Substitutions in a minibinder against a DUF4194 domain-containing protein

The target is a DUF4194 domain-containing protein from a Fermentibacteria bacterium.

Target sequence: MRWKDLPQKRELFERLRSGRHISMDESEMYRALSEHEDSFRDFFKSLGFSLIRHSRNFFYFEGTGSGTFSTRAAVFFFILVEWLSDQGNSVTESLFGQLTQVDKLPHLTRDRFRKYMLEAGIDSEDGLLTLLKRMDRLGFIHMEEERAFVFKTPAYRFLDLCNEIKAEETGEKND

Starting binder: MSLYESIIFSAMKKLVRKLFGGDISDSEIKKILEDILENDPEEAERLTEKAIKLVIETFAKPFS

Predicted complex (target, then binder):
Amino acid sequence: MRWKDLPQKRELFERLRSGRHISMDESEMYRALSEHEDSFRDFFKSLGFSLIRHSRNFFYFEGTGSGTFSTRAAVFFFILVEWLSDQGNSVTESLFGQLTQVDKLPHLTRDRFRKYMLEAGIDSEDGLLTLLKRMDRLGFIHMEEERAFVFKTPAYRFLDLCNEIKAEETGEKND
Amino acid sequence: MSLYESIIFSAMKKLVRKLFGGDISDSEIKKILEDILENDPEEAERLTEKAIKLVIETFAKPFS
Repeated sequence: MRWKDLPQKRELFERLRSGRHISMDESEMYRALSEHEDSFRDFFKSLGFSLIRHSRNFFYFEGTGSGTFSTRAAVFFFILVEWLSDQGNSVTESLFGQLTQVDKLPHLTRDRFRKYMLEAGIDSEDGLLTLLKRMDRLGFIHMEEERAFVFKTPAYRFLDLCNEIKAEETGEKND
Repeated sequence: MSLYESIIFSAMKKLVRKLFGGDISDSEIKKILEDILENDPEEAERLTEKAIKLVIETFAKPFS
């Protein structure tokens, strides 16, 4: 009964199954999931998928990524963490709310970073652009005309790990 | 410490702990790492490279 009445369930399943994050900027789909969350979770679980609601207000399916993409995305983000930290900037404040120019990225122009990108299988501007387009499709960024992008809240899947580690290393005490 | 430095230091601690099979305290690990980072730049670089690889592997797994 309830499963047949779930709004947008086919479109939501197809997007989530492909690894896409549904955040608040997709307001109609986000509202559908949020207002019927328990019913959607039960429905998707019956199909073998675990619906996750992140504390920063986005939904995704657990375990739908590819190992190749996940490694490339991890390398991409960690290079930014190093680059922004070296500038003395707050990484979180530098990433969110600012437009990042693709041609200003350090990933292929600095020898140290290019080495890590190559180890992840990216050795060209076309390869980097392909990674960015996939990050846009999956909802980690919003890309504008292949030239610039902003980070979206699903990028907190990477940054929360980073910030948790920092809190442990700088604020933790043995008593 | 910067965000980058905190992440790398945490990974370095895990690498040292693995060498001792878990028989070493956190304070002993920190002393070893601080000595290497201050006094042995070749070993510090080698350890940093291993730590970066561990970080990338660790961060990639939850999103696969």

The structures and binding outcomes described here all come from prediction, and none has been measured.

The first variant changes E to K at position 49 and A to S at position 60, both in the binder's third helix, and is predicted to leave binding about the same. K49 gives up the glutamate's salt bridge to target K115 and hydrogen bond to target Y116, while S60 rests against target S70 as the alanine did. The lost polar pairings seem dispensable, and the starting design remains the template.

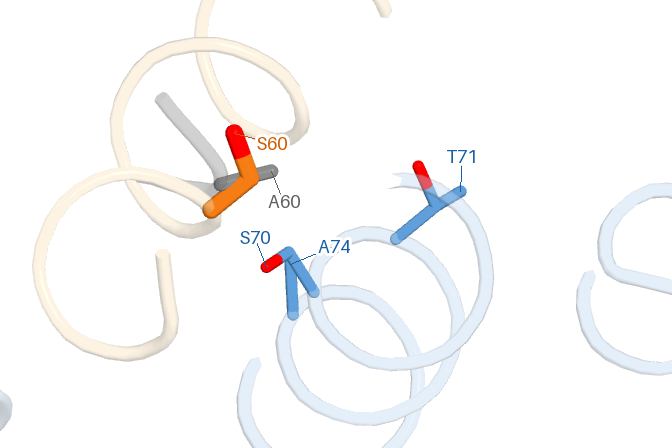
A to S at position 60 beside target S70, T71 and A74, with the old side chain gray, the new one orange and target residues blue. Dashes in these pictures mark polar contacts in a single prediction; the text goes by what most predictions agree on, which may be fewer bonds.

Changing Y to L at position 4, in the first helix, is predicted to weaken binding severely. The tyrosine lies against target F78 and E82 and hydrogen bonds to target R112, while its backbone bonds to target S85. With leucine, the binder cannot be placed reliably. A shorter, branched side chain probably cannot replace the ring's broad face and polar tip, and Y4 stays.

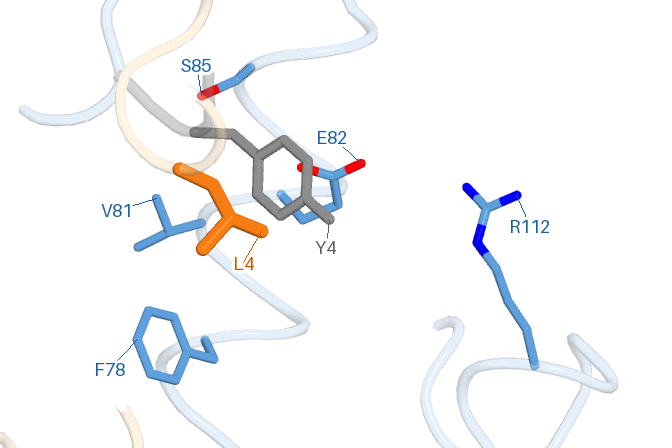
Y to L at position 4, with target F78, V81, E82, S85 and R112.

A substitution of F to E at position 63, at the end of the third helix, is predicted to diminish binding sharply. The phenylalanine nestles against target S70 and F158, with a backbone hydrogen bond to S70, whereas the variant has no dependable bound arrangement. The likely problem is a charge where the target offers a greasy surface. The template keeps F63.

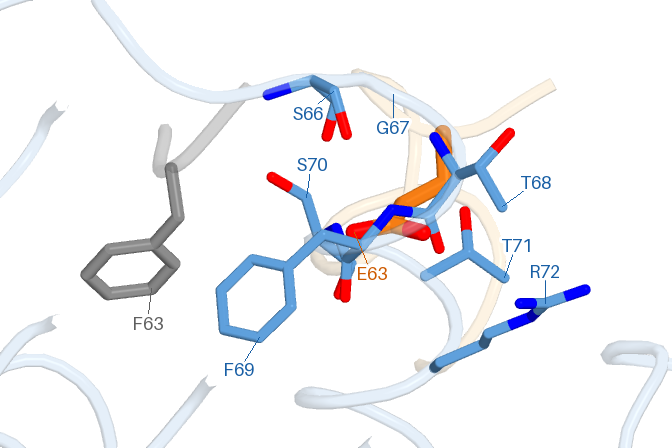
F to E at position 63, overlaid on the template's pose, with target residues S66 through R72.

Next come Y to E at position 4 and F to G at position 59, which together are predicted to weaken binding greatly. The binder's placement becomes uncertain. Besides losing the Y4 ring, it loses a third-helix ring that covers target L161, C162 and I165, and glycine may also loosen that helix. Either substitution could be enough to explain the result, and neither is kept.

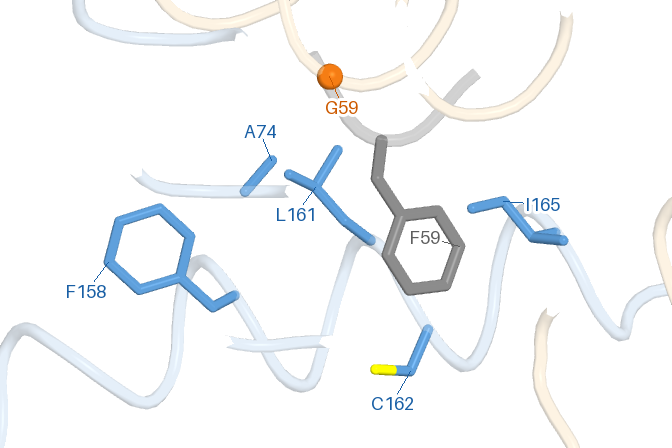
F to G at position 59, with target A74, F158, L161, C162 and I165.

With E to D at position 49, predicted binding hardly moves. Aspartate is one carbon shorter but still forms the salt bridge to target K115 and the hydrogen bond to target Y116. This polar spot appears flexible about side-chain length, and E49 stays in the template.

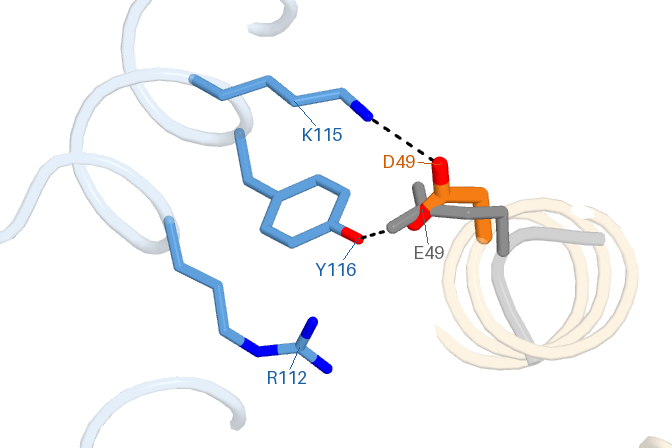
E to D at position 49, with target R112, K115 and Y116.

Pairing I to L at position 7 with I to F at position 8 is predicted to diminish binding drastically. In the template these first-helix isoleucines meet target C162 and F78, respectively, but the variant yields no trustworthy complex. Both replacements are hydrophobic, so shape or bulk is the probable issue, though the two effects cannot be separated. Both isoleucines remain.

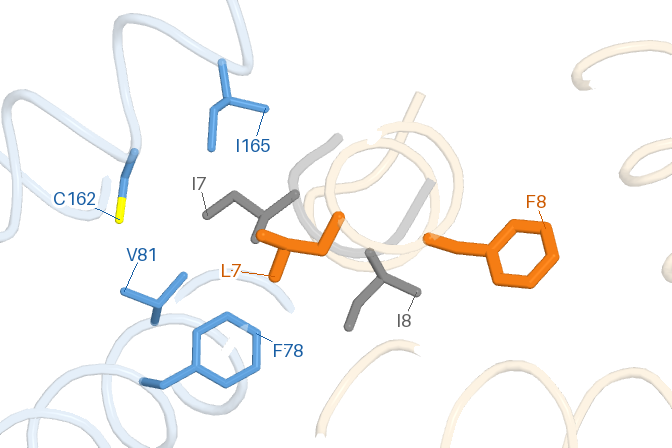
I to L at position 7 and I to F at position 8, overlaid on the template's pose, with target F78, V81, C162 and I165.

Changing P to E at position 62, late in the third helix, is predicted to strengthen binding. The proline offers target R157 only a backbone hydrogen bond. Glutamate keeps that bond and adds a salt bridge to the same arginine. Charge pairing is a plausible reason for the gain, although removing a proline may also ease the helix. This variant becomes the template.

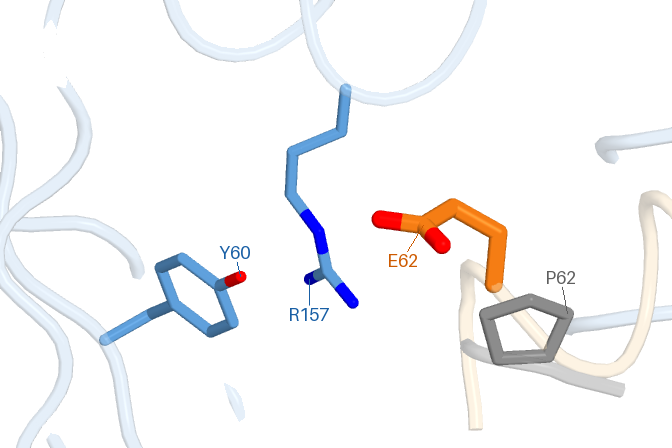
P to E at position 62, with target Y60 and R157.

The combination of K to R at position 30 and I to R at position 52 is predicted to boost binding. In the second helix, R30 reaches target E169 for a salt bridge, where the lysine had no lasting partner. In the third, I52 touches target Y116 in the current template, while R52 lies against both Y116 and target F78. Arginine's long stem and flat head suit aromatic neighbors. Nearby, binder E49 gains a salt bridge to target R112 and closer contact with Y116, and binder I56 meets target A74. The credit cannot be divided from this variant alone, and both arginines join the template.

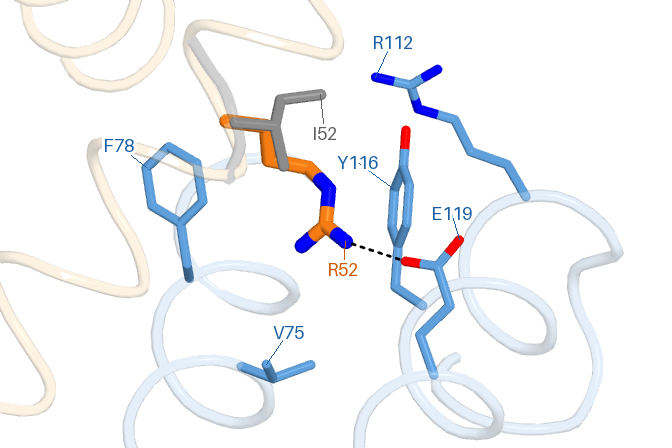
I to R at position 52, with target V75, F78, R112, Y116 and E119.

A variant with Y to F at position 4 and R to T at position 52 is predicted to diminish binding. F4 retains the ring contacts with target F78, V81 and E82, but has no hydroxyl for target R112. T52 still touches target F78 and Y116, yet binder E49 loses its links to R112 and Y116. Either substitution may contribute to this thinning of the polar network, and both are discarded.

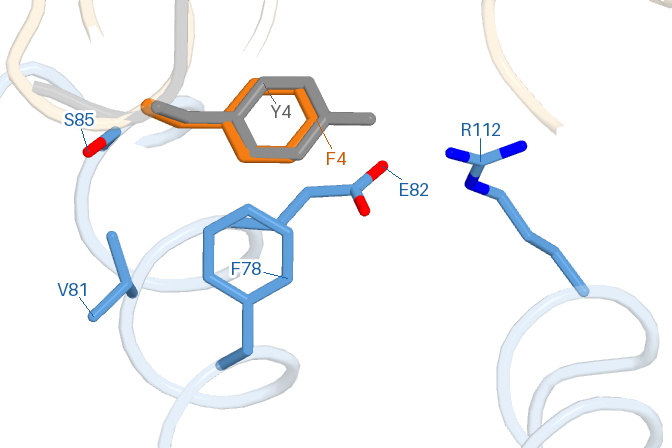
Y to F at position 4, with target F78, V81, E82, S85 and R112.

On its own, R to M at position 30 is predicted to make little difference to binding. The salt bridge to target E169 disappears, and methionine finds no regular partner. That bridge evidently adds little, which points to R52 as the likelier source of the earlier gain. The template retains R30.

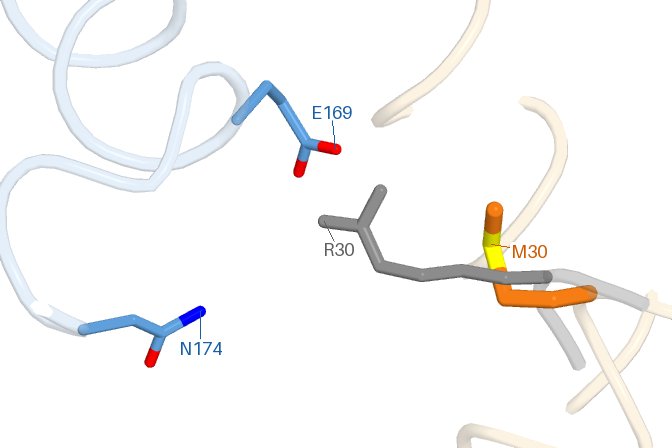
R to M at position 30, with target E169 and N174.

At the binder's C-terminus, S to Y at position 64 is predicted to neither strengthen nor weaken binding appreciably. The serine only grazes the target, whereas tyrosine lies along the target loop at G65, S66 and G67 and makes a backbone hydrogen bond with target G63. Contacts between a chain end and a presumably mobile loop may be worth little. Binder K13 also comes near the like-charged target K173, which could offset a gain. S64 stays.

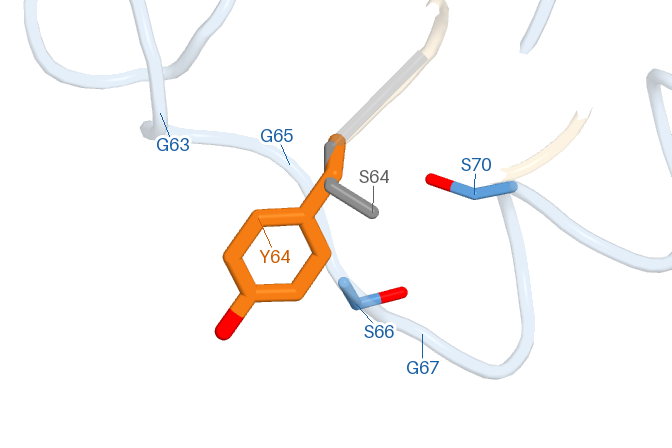
S to Y at position 64, with target G63, G65, S66, G67 and S70.

Two alanine substitutions, S to A at position 10 and R to A at position 52, are together predicted to weaken binding. A10, in the first helix, still touches target E169, but A52 reaches only target Y116 and no longer F78. Binder E49 again loses its links to target R112 and Y116. The parallel with the threonine variant suggests that R52 supports this region, although neither variant changes it alone. The template is unchanged.

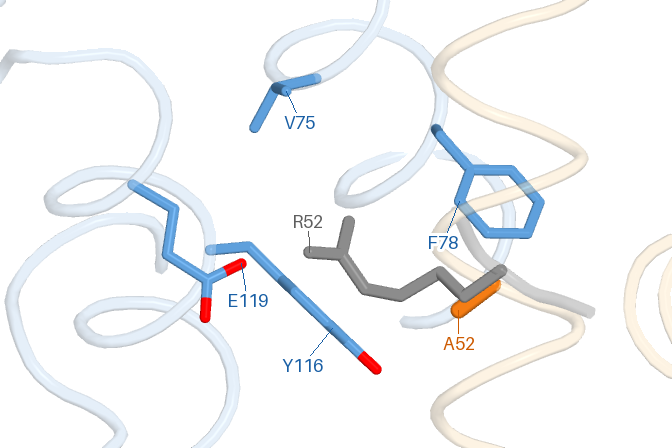
R to A at position 52, with target V75, F78, Y116 and E119.

Predicted binding holds roughly level with I to M at position 7. Methionine keeps the contacts with target C162 and I165 but loses the one with target F78. Surrounding polar contacts reshuffle, with binder Y4 now hydrogen bonding to target E82 instead of R112. A flexible hydrophobic chain apparently fits here without advantage, so I7 remains.

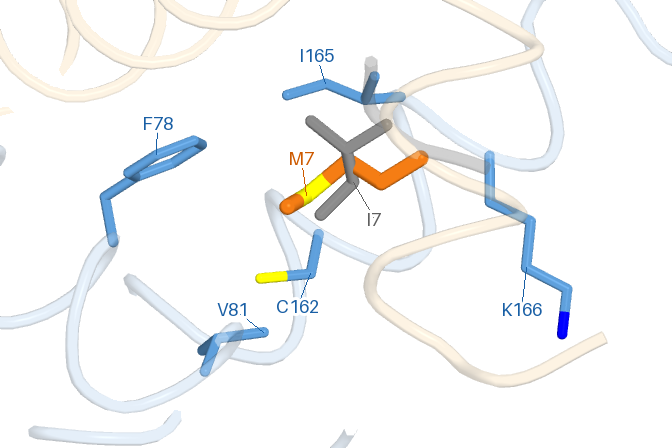
I to M at position 7, with target F78, V81, C162, I165 and K166.

Combining F to E at position 9 with F to K at position 63 is predicted to diminish binding steeply. F9, in the first helix, merely brushes target E169, and E9 has no persistent contact. F63, however, fills a pocket formed in this template by target S70, A73, A74, F77, F140 and F158. K63 keeps only S70 and sits near the like-charged target R157. The binder shifts, and its L3 loses contact with target C162 and K166. Given the earlier glutamate result, the charge at 63 is the main suspect, though E9 may contribute. Neither is adopted.

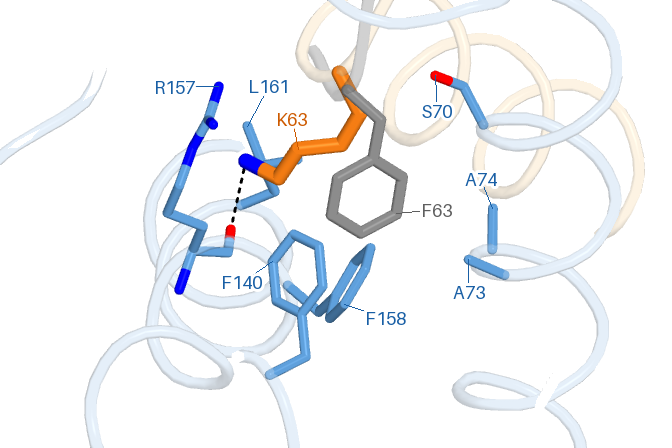
F to K at position 63, with target S70, A73, A74, F140, R157, F158 and L161.

With E to Y at position 49 and F to L at position 63, binding is predicted to stay much as it is. Y49 trades the glutamate's links to target R112, K115 and Y116 for a glancing contact with target E119. L63 loses target S70 and F158 but still occupies the pocket against A73, A74, F77 and F140. The pocket seems to need hydrophobicity more than a ring, and the benefit of R52 probably does not rest on binder E49 alone. The template stands.

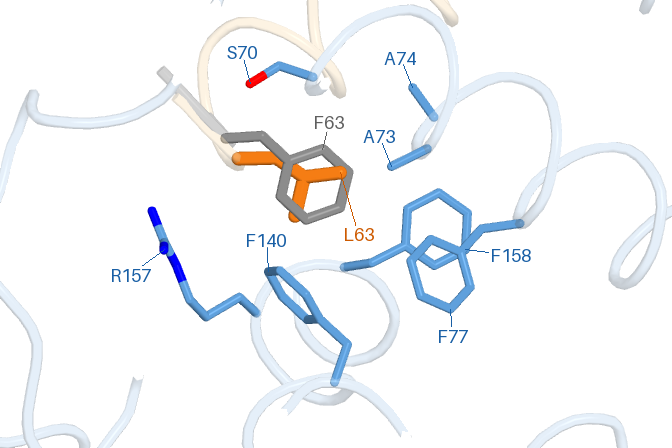
F to L at position 63, with target S70, A73, A74, F77, F140, R157 and F158.

Changing S to K at position 27 and S to T at position 64 is predicted to have no appreciable effect on binding. Position 27, in the second helix, stays clear of the target with either residue. T64 hydrogen bonds to target S70 through both backbone and side chain, but extra contacts at the terminus again seem to bring little. Neither substitution is carried forward.

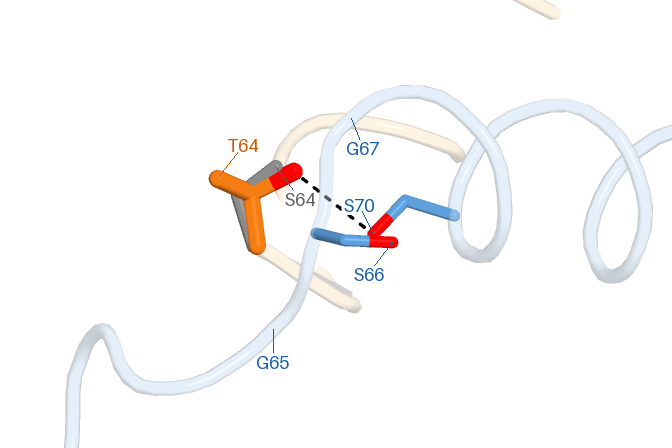
S to T at position 64, with target G65, S66, G67 and S70.

The best design therefore carries K to R at position 30, I to R at position 52 and P to E at position 62. It is predicted to bind far more strongly than the starting design, with a confidently modelled interface. In this model E62 keeps its backbone hydrogen bond to target R157, but the salt bridge is not retained, so that explanation remains tentative.

Final binder: MSLYESIIFSAMKKLVRKLFGGDISDSEIRKILEDILENDPEEAERLTEKARKLVIETFAKEFS

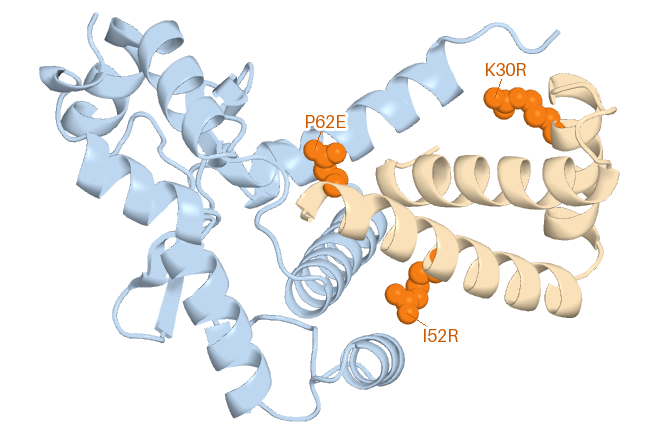
The final complex, with the target pale blue, the binder pale orange and the side chains that differ from the start as orange spheres.

The predictions favor a binder whose first and third helices cover the target's hydrophobic surface around F78, C162 and I165. On the binder, they favor tyrosine at 4, isoleucine or methionine at 7, and phenylalanine or leucine at 63 for the pocket lined by target A73, A74, F77 and F140. Binder I8 and F59 are best retained, though each was changed only alongside another residue. Arginine is preferred at 52, against target F78 and Y116, and glutamate over proline at 62, beside target R157. Binder positions 27, 30, 49, 60 and 64 appear tolerant of the changes tried. The predictions argue against a charge of either sign at 63, losing the ring at 4, shortening the side chain at 52, and pairing leucine at 7 with phenylalanine at 8.